# A nanobody against a Paracoccus twin-arginine translocation signal domain-containing protein

The starting design was a nanobody modelled against the helices and loops of a twin-arginine translocation signal domain-containing protein from Paracoccus.

Target sequence: MKRRDLMRLAPAALVAGAAPPAGAVGVEETPVMKLFREWQPLHQFVCTSASAGMPDEEWNPLHDRVWDIADRIFATPAQTAQDFIAKVICHTVWGEHGLPDEGQNPSLWAEARALIGGAA

Starting nanobody: EVQLLESGGGEVQPGGSLRLSCAASGFKSIYYMMSWYRQAPGKQREWVSVIKRGFRTEYAESVKGRFTISRDNAKNTLYLQMSSLRAEDTAVYYCARDRYRPVQDEPDSWGQGTLVTVKP

A model of the two together, with the target as the first chain:
């Protein structure tokens, strides 16, 4: 039943696309990317076996913090295509979940249109 | 403190409909998999439906096509719309917070339950 969700633990894409060294691309100063730099390592710790064995009362606040940061990413206007890609990653957890559609999140798709040049 | 409070149970004729609600507090339900379970008298608690982080839903075969799980993020509330009710749907219905954790894949919080009785 939940095998598709469990495939998110270490999808081949995450393993194959191991994050570059910290600071390797230190020019992303957009507010979205600053938040994404906080989100990514916390998510990687919380949502992998690295946090196995942590008591629930300690794990649950970290899980909530991961998604509080993601909410801030979603609420922050994307300035670049990279910013939008970060939102897609947070929404989908590297493709393990679906994206919201236009009715669920019209502002996400308005941002996409603005970034691609407003093509309808 | 995490709390889940079910409501909306009652008596209904066969073929009737009910809408169950589960008010969540102490966490944001959108960050979790939220589930309905039920327990008929003298039987083990059984899974009914789940709404996953994001937008995907799944149903037990016995309720597929008759029950619809949804959530209202603004109210932090989970719903179960039940239609075409049958005598075998008589049970106490429980809301549960489920989460993805690599080694602890089971609900960590439960509501008190709401009774649904389908009478001739």
């Amino acid at each position: 039943m939940k095998r598709r969700d469990l495939m998110r633990l270490a999808p081949a894409a995450l393993v194959a696309g191991a994050a570059p060294p910290a600071g390797a691309v230190g020019v992303e100063e957009t507010p979205v990317m600053k938040l994404f730099r906080e989100w990514q390592p916390l998510h990687q710790f919380v949502c992998t076996s690295a946090s196995a064995g942590m008591p629930d009362e300690e794990w649950n606040p970290l899980h909530d913090r991961v998604w509080d940061i993601a909410d801030r990413i979603f609420a922050t206007p994307a300035q670049t295509a990279q910013d939008f890609i970060a939102k897609v990653i947070c929404h989908t957890v590297w493709g393990e979940h679906g994206l919201p559609d236009e009715g669920q999140n019209p502002s996400l798709w308005a941002e996409a249109r603005a970034l691609i040049g407003g093509a309808a | 403190e995490v709390q889940l409070l079910e409501s909306g149970g009652g008596e209904v004729q066969p073929g009737g409909s009910l809408r169950l609600s589960c008010a969540a507090s102490g966490f944001k339900s959108i960050y979790y998999m939220m589930s309905w379970y039920r327990q008929a008298p003298g039987k083990q608690r059984e899974w009914v439906s789940v709404i996953k982080r994001g937008f995907r839903t799944e149903y037990a075969e016995s309720v597929k096509g008759r029950f619809t799980i949804s959530r209202d993020n603004a109210k932090n509330t989970l719903y179960l719309q039940m239609s075409s009710l049958r005598a075998e749907d008589t049970a106490v219905y429980y809301c549960a917070r489920d989460r993805y954790r690599p080694v602890q894949d089971e609900p960590d919080s439960w509501g008190q339950g709401t009774l649904v009785t389908v009478k001739p």

In the binder's first recognition loop, CDR1, K28 and Y31 met target D68 and D71, while Y32 lay against target H63. In CDR2, R53 rested on target W67, and F55 on target P100 and Q104. In CDR3, R99 and R101 formed salt bridges with target D56.

All structures and effects on binding were computed predictions, not measurements. Each round made replacements in the template, the best binder so far.

## Round 1: K28N

The K28N variant was compared with the template, and its predicted binding was judged worse. Lysine had formed salt bridges with target D68 and D71, which the shorter, neutral asparagine could not reproduce. That loss was a plausible cause, although the variant could not be placed reliably.

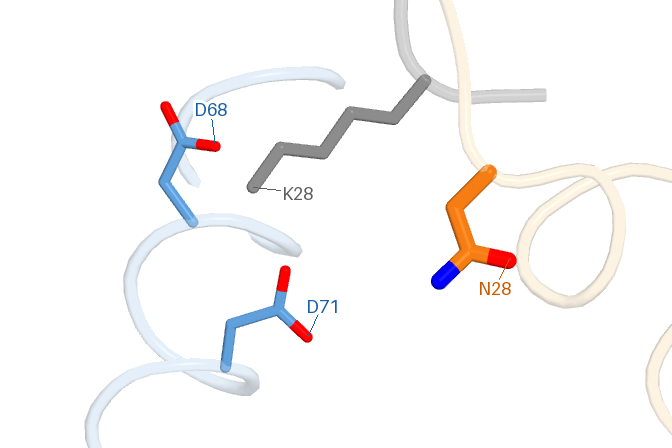
K28N near target D68 and D71, with the old side chain gray, the new one orange and target residues blue. Only one of the repeated predictions is pictured each time, with dashes for its possible hydrogen bonds; the text goes by what most predictions agree on, which may be fewer bonds.

## Round 2: R53Y

Our model estimated that R53Y diminished binding. Arginine had lain against target W67, and tyrosine yielded no dependable pose. A flexible cation may have suited the tryptophan ring better than a rigid aromatic group.

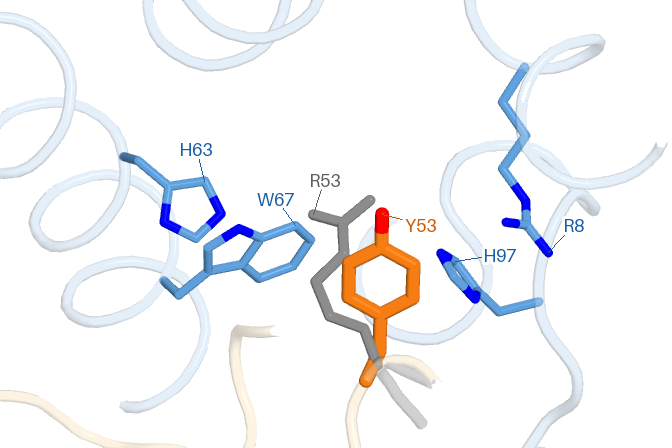
R53Y laid onto the earlier pose, with target H63, W67 and H97.

## Round 3: F55L and D105Y

For binding to the target, F55L with D105Y was predicted to be harmful. Binder F55 had touched target P100 and Q104, whereas binder D105 had no regular partner. The variant's placement was uncertain, and neither replacement could be blamed alone.

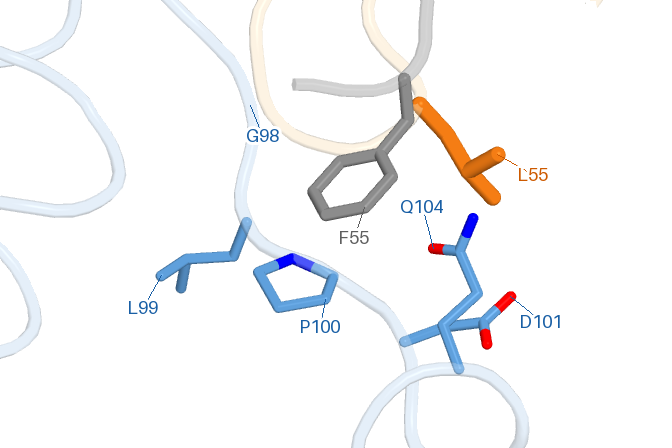
F55L beside target G98, L99, P100 and Q104.

## Round 4: R53K

The R53K variant was judged equivalent in predicted binding, so the template stood. Lysine kept the contact with target W67 and added packing and a backbone hydrogen bond to target H97, while binder Y31 lost two hydrogen bonds. Retaining a flexible cation may explain why lysine was tolerated where tyrosine was not.

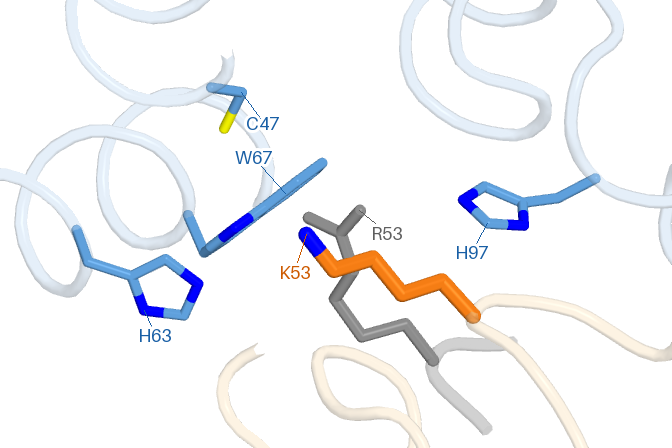
R53K with target C47, H63, W67 and H97.

## Round 5: P102R

Our model estimated that P102R weakened binding. Proline had nestled against target C47, T48 and S49, and no reliable arrangement emerged with arginine. The compact ring may have both fitted this surface and restrained CDR3.

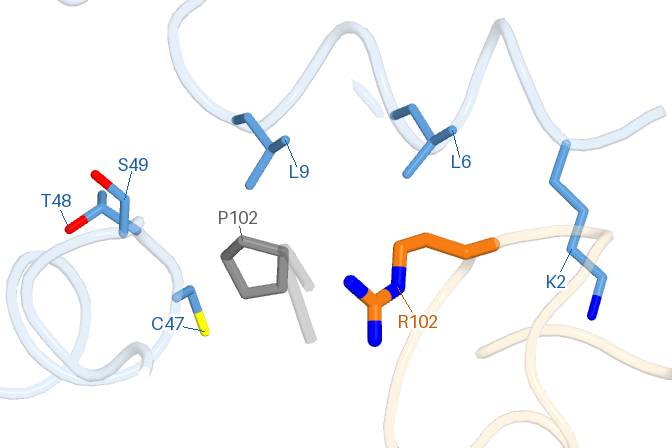
P102R laid onto the earlier pose, near target C47, T48 and S49.

## Round 6: Y31F and Q104H

Together, Y31F and Q104H were predicted to be inconsequential for binding, and neither was kept. Binder residue 31 lost its hydrogen bonds to target H63, D68 and D71 and now lay against W67, D71 and F74. Binder H104 gained a hydrogen bond to target D56, where glutamine had made no lasting contact. The pose shifted, and binder R99 traded polar contacts for packing, so gains may have offset losses.

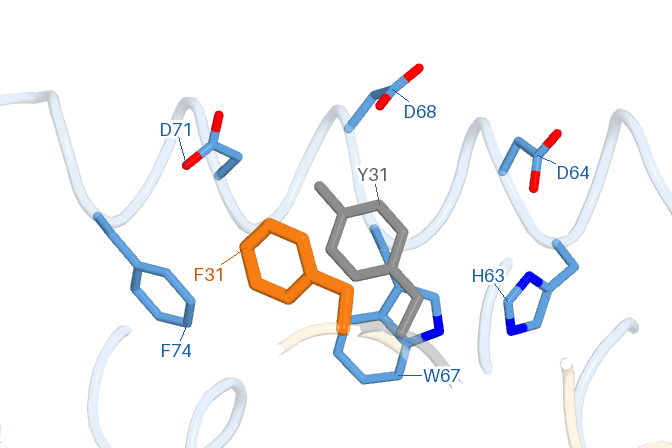
Y31F among target W67, D68, D71 and F74.

## Round 7: V103E

The V103E variant was judged better in predicted binding and became the template. Valine had rested on target A52, whereas glutamate only grazed target S49 and A52 in a shifted pose. These contacts did not explain the gain.

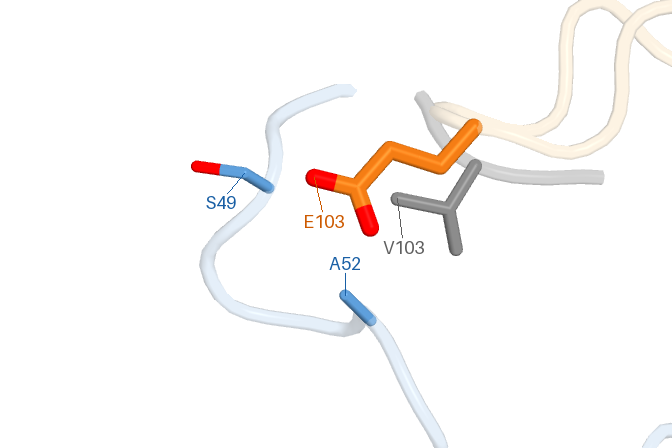
V103E beside target S49 and A52.

## Round 8: R99F

Our model estimated that R99F greatly diminished binding. Arginine had formed a salt bridge with target D56, lain against W59 and hydrogen-bonded to N60, while its backbone bonded to target H63. The variant had no convincing pose, probably because phenylalanine offered neither charge nor side-chain hydrogen bonds.

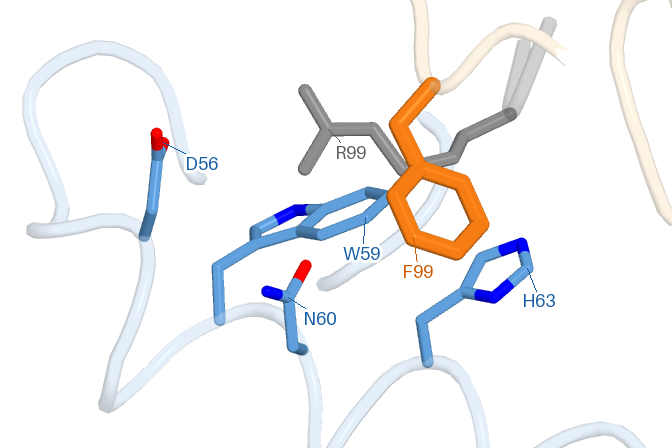
R99F with target D56, W59, N60 and H63.

## Round 9: Y32F

For binding to the target, Y32F was predicted to be beneficial, and it joined V103E in the template. Both rings leaned on target H63. The tyrosine's original hydrogen bond to target D64 was already absent, so the replacement may have spared the cost of removing water from an unpartnered hydroxyl.

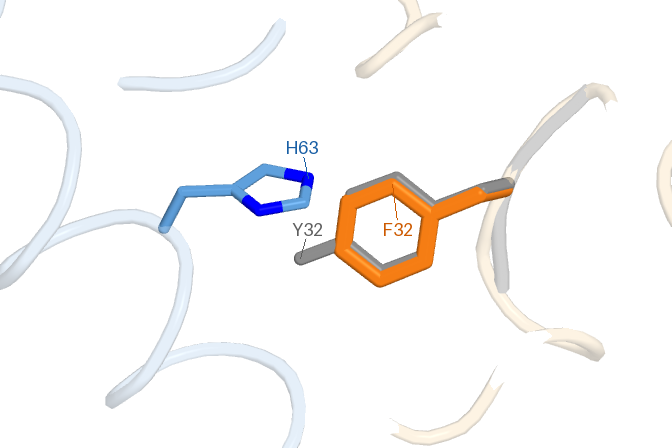
Y32F beside target H63, with the old binder laid onto the new pose.

## Round 10: Y100H

Against the template, the predicted binding of Y100H was judged far worse. Tyrosine had touched target H97, but histidine found no consistent partner, and binder R99 lost its backbone hydrogen bond to target H63. The smaller ring may have lacked the necessary reach.

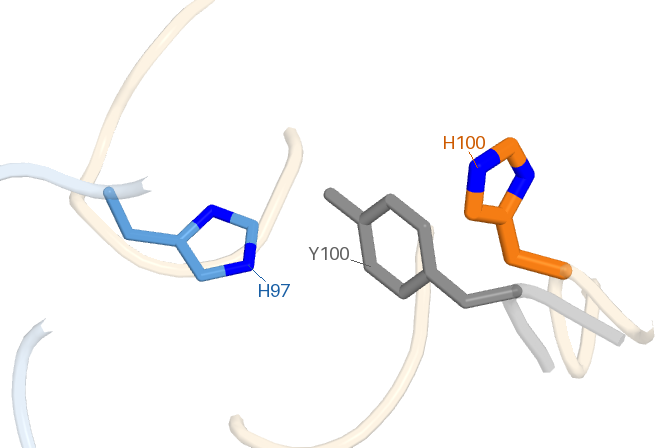
Y100H near target H97.

## Round 11: Y31F

Our model estimated that Y31F, now alone, sharply reduced binding. Tyrosine had lain against target W67 and D71 and hydrogen-bonded to the latter. Phenylalanine, which lacks only the hydroxyl, gave no trustworthy pose, suggesting that this bond mattered.

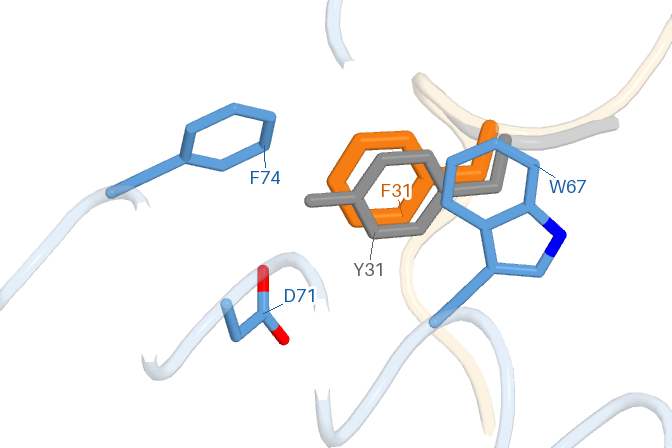
Y31F laid onto the earlier pose, with target W67, D71 and F74.

## Round 12: I30R and E103V

The combination of I30R and E103V was predicted to benefit binding, and both entered the template alongside Y32F. Isoleucine had lacked a stable contact, whereas arginine formed a salt bridge with target D71. The restored valine again met target A52.

Binder K28 switched from target D71 to D68, and binder Y31 gained a hydrogen bond to that same D68, although binder R99 and Y100 each lost a contact. Fuller pairing of the acidic patch was a plausible explanation, but the two replacements were not separated.

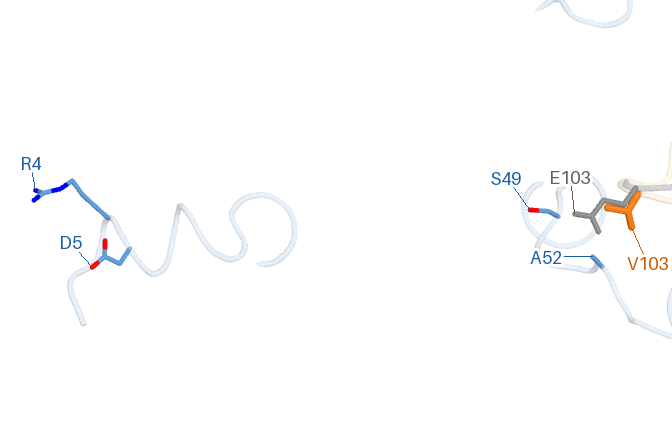
E103V with target R4, D5, S49 and A52.

## Round 13: F55L

The single F55L variant was judged far worse than the template in predicted binding. Leucine still touched target Q104 but lost target P100 and the backbone hydrogen bond with target H97. Binder M33, G54 and R56 also lost contacts with this loop, suggesting that the phenyl ring had helped seat CDR2.

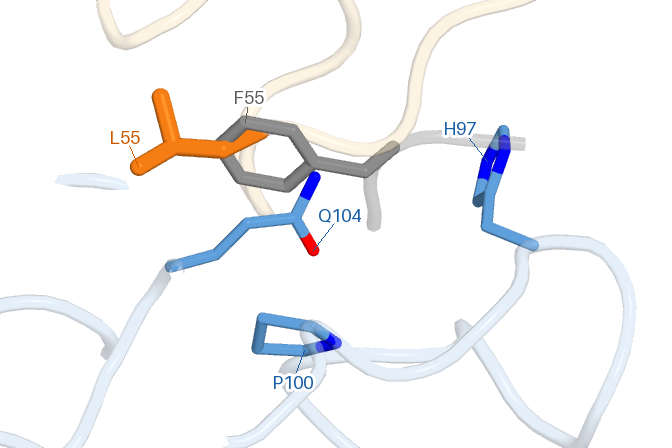
F55L with target H97, P100 and Q104.

## Round 14: G54N

Our model estimated that G54N left binding about the same, and glycine was retained. In place of glycine's backbone bond to target H97, asparagine hydrogen-bonded to the backbone of target H91 and G98 and contacted P100 and N105. Binder R56 and T57 gained contacts while binder K28 and Y31 lost some, apparently an even exchange.

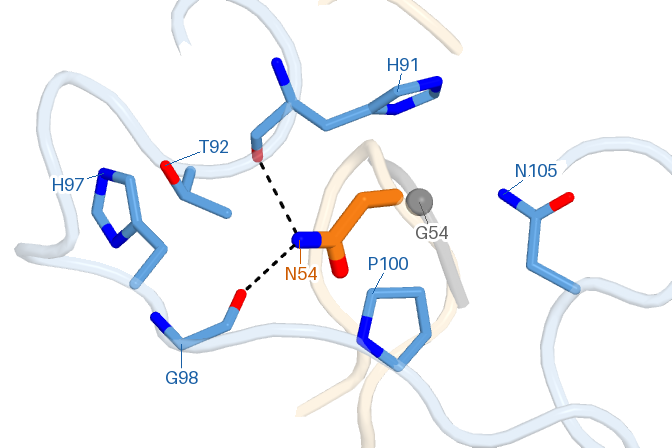
G54N near target H91, H97, G98 and P100, with the old binder laid onto the new pose.

## Round 15: Y31R

For binding to the target, Y31R was predicted to be inconsequential, and tyrosine stayed. Arginine still rested on target W67 and replaced the hydrogen bonds to target D68 and D71 with salt bridges. Binder K28 lost its own bridge to target D68, so the added charge may have been largely redundant.

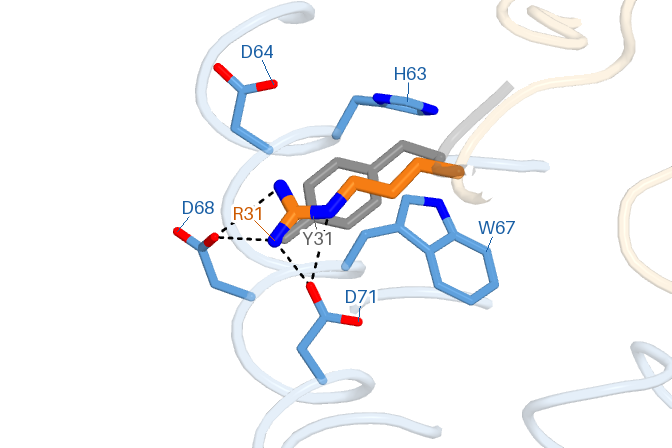
Y31R among target D64, W67, D68 and D71.

## Round 16: R30N

The R30N variant was compared with the template, and its predicted binding was judged worse. The salt bridge to target D71 dwindled to a glancing contact, and binder K28 lost its bridge to target D68. This supported a role for a long, positive side chain at position 30.

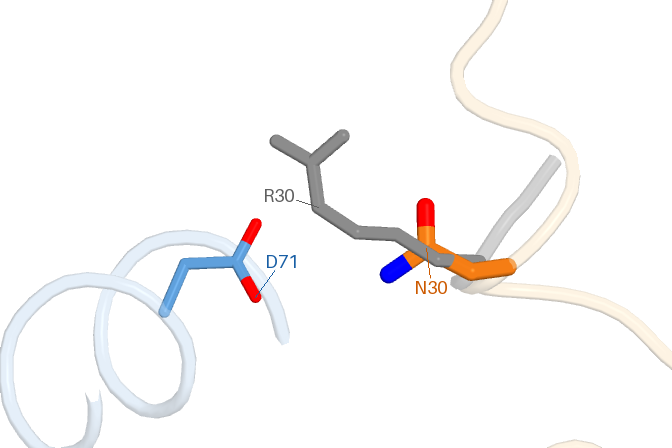
R30N beside target D71.

## Round 17: G54I

Our model estimated that G54I severely diminished binding. Isoleucine pressed against target H91, L99 and P100, but binder residues 54 and 55 both lost their backbone bonds to target H97, and binder M33 and R56 lost contacts too. The branched side chain probably displaced the loop and, unlike asparagine, could offer no hydrogen bonds in return.

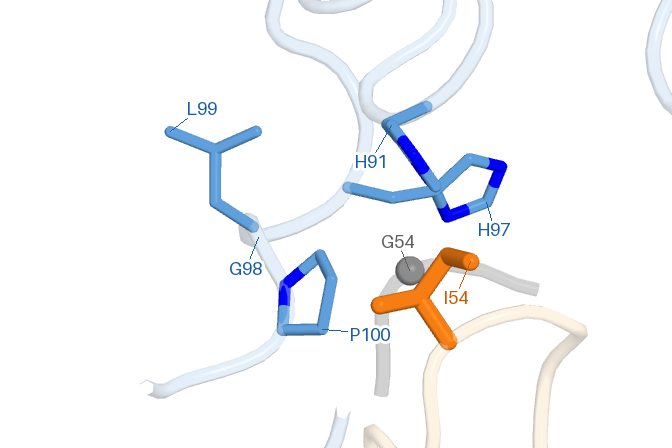
G54I among target H91, H97, L99 and P100.

## Round 18: Y31F

On the template now carrying R30, Y31F was again predicted to be very harmful to binding. The ring still touched target D64, W67 and D68, but the hydrogen bonds to target D68 and D71 disappeared. Binder G54, F55 and R56 also lost bonds to the target backbone, suggesting that the hydroxyl helped position more than CDR1.

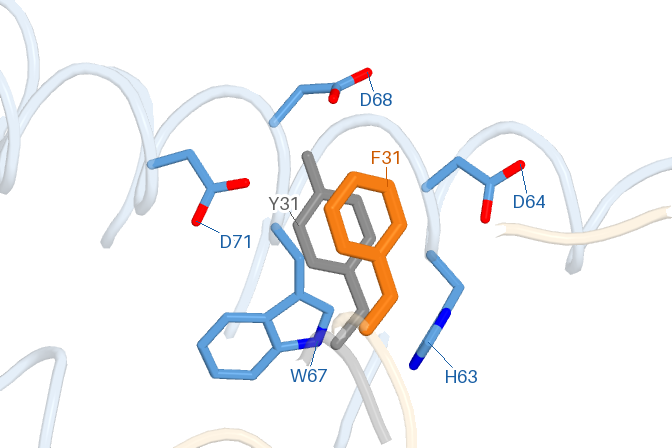
Y31F with target D64, W67, D68 and D71.

## The resulting design

The best design came from round 12 and differed from the start by I30R and Y32F, position 103 having returned to valine. Its predicted binding was far better than that of the starting design, and its interface was modelled with confidence.

Final nanobody: EVQLLESGGGEVQPGGSLRLSCAASGFKSRYFMMSWYRQAPGKQREWVSVIKRGFRTEYAESVKGRFTISRDNAKNTLYLQMSSLRAEDTAVYYCARDRYRPVQDEPDSWGQGTLVTVKP

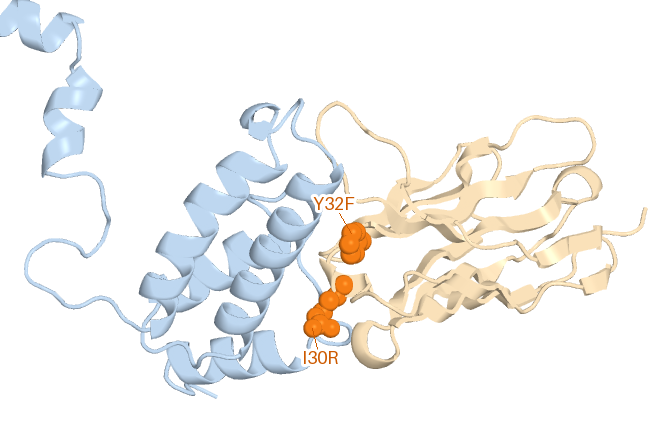
The final complex, with the target pale blue, the binder pale orange and the side chains changed by I30R and Y32F as orange spheres.

## What the target asked of a binder

At target D68 and D71, the predictions favored positive side chains at binder positions 28 and 30 and a hydrogen-bond donor, tyrosine or arginine, at 31. Phenylalanine at 31 was tolerated only in a shifted pose alongside Q104H, yet it was preferred at neighboring position 32, where the ring simply lay against target H63.

In CDR2, they favored a flexible cation at 53 against target W67, glycine or asparagine at 54, and phenylalanine at 55 against target P100. In CDR3, they favored arginine at 99 facing target D56, tyrosine at 100 and proline at 102. Binder R101 also paired with target D56 but was never varied, and the preference at 103 remained unresolved.

The replacements to avoid were those that removed a partner from the target's aspartates, shrank the aromatic side chains at binder positions 55 and 100, or put tyrosine at 53, isoleucine at 54 or arginine at 102.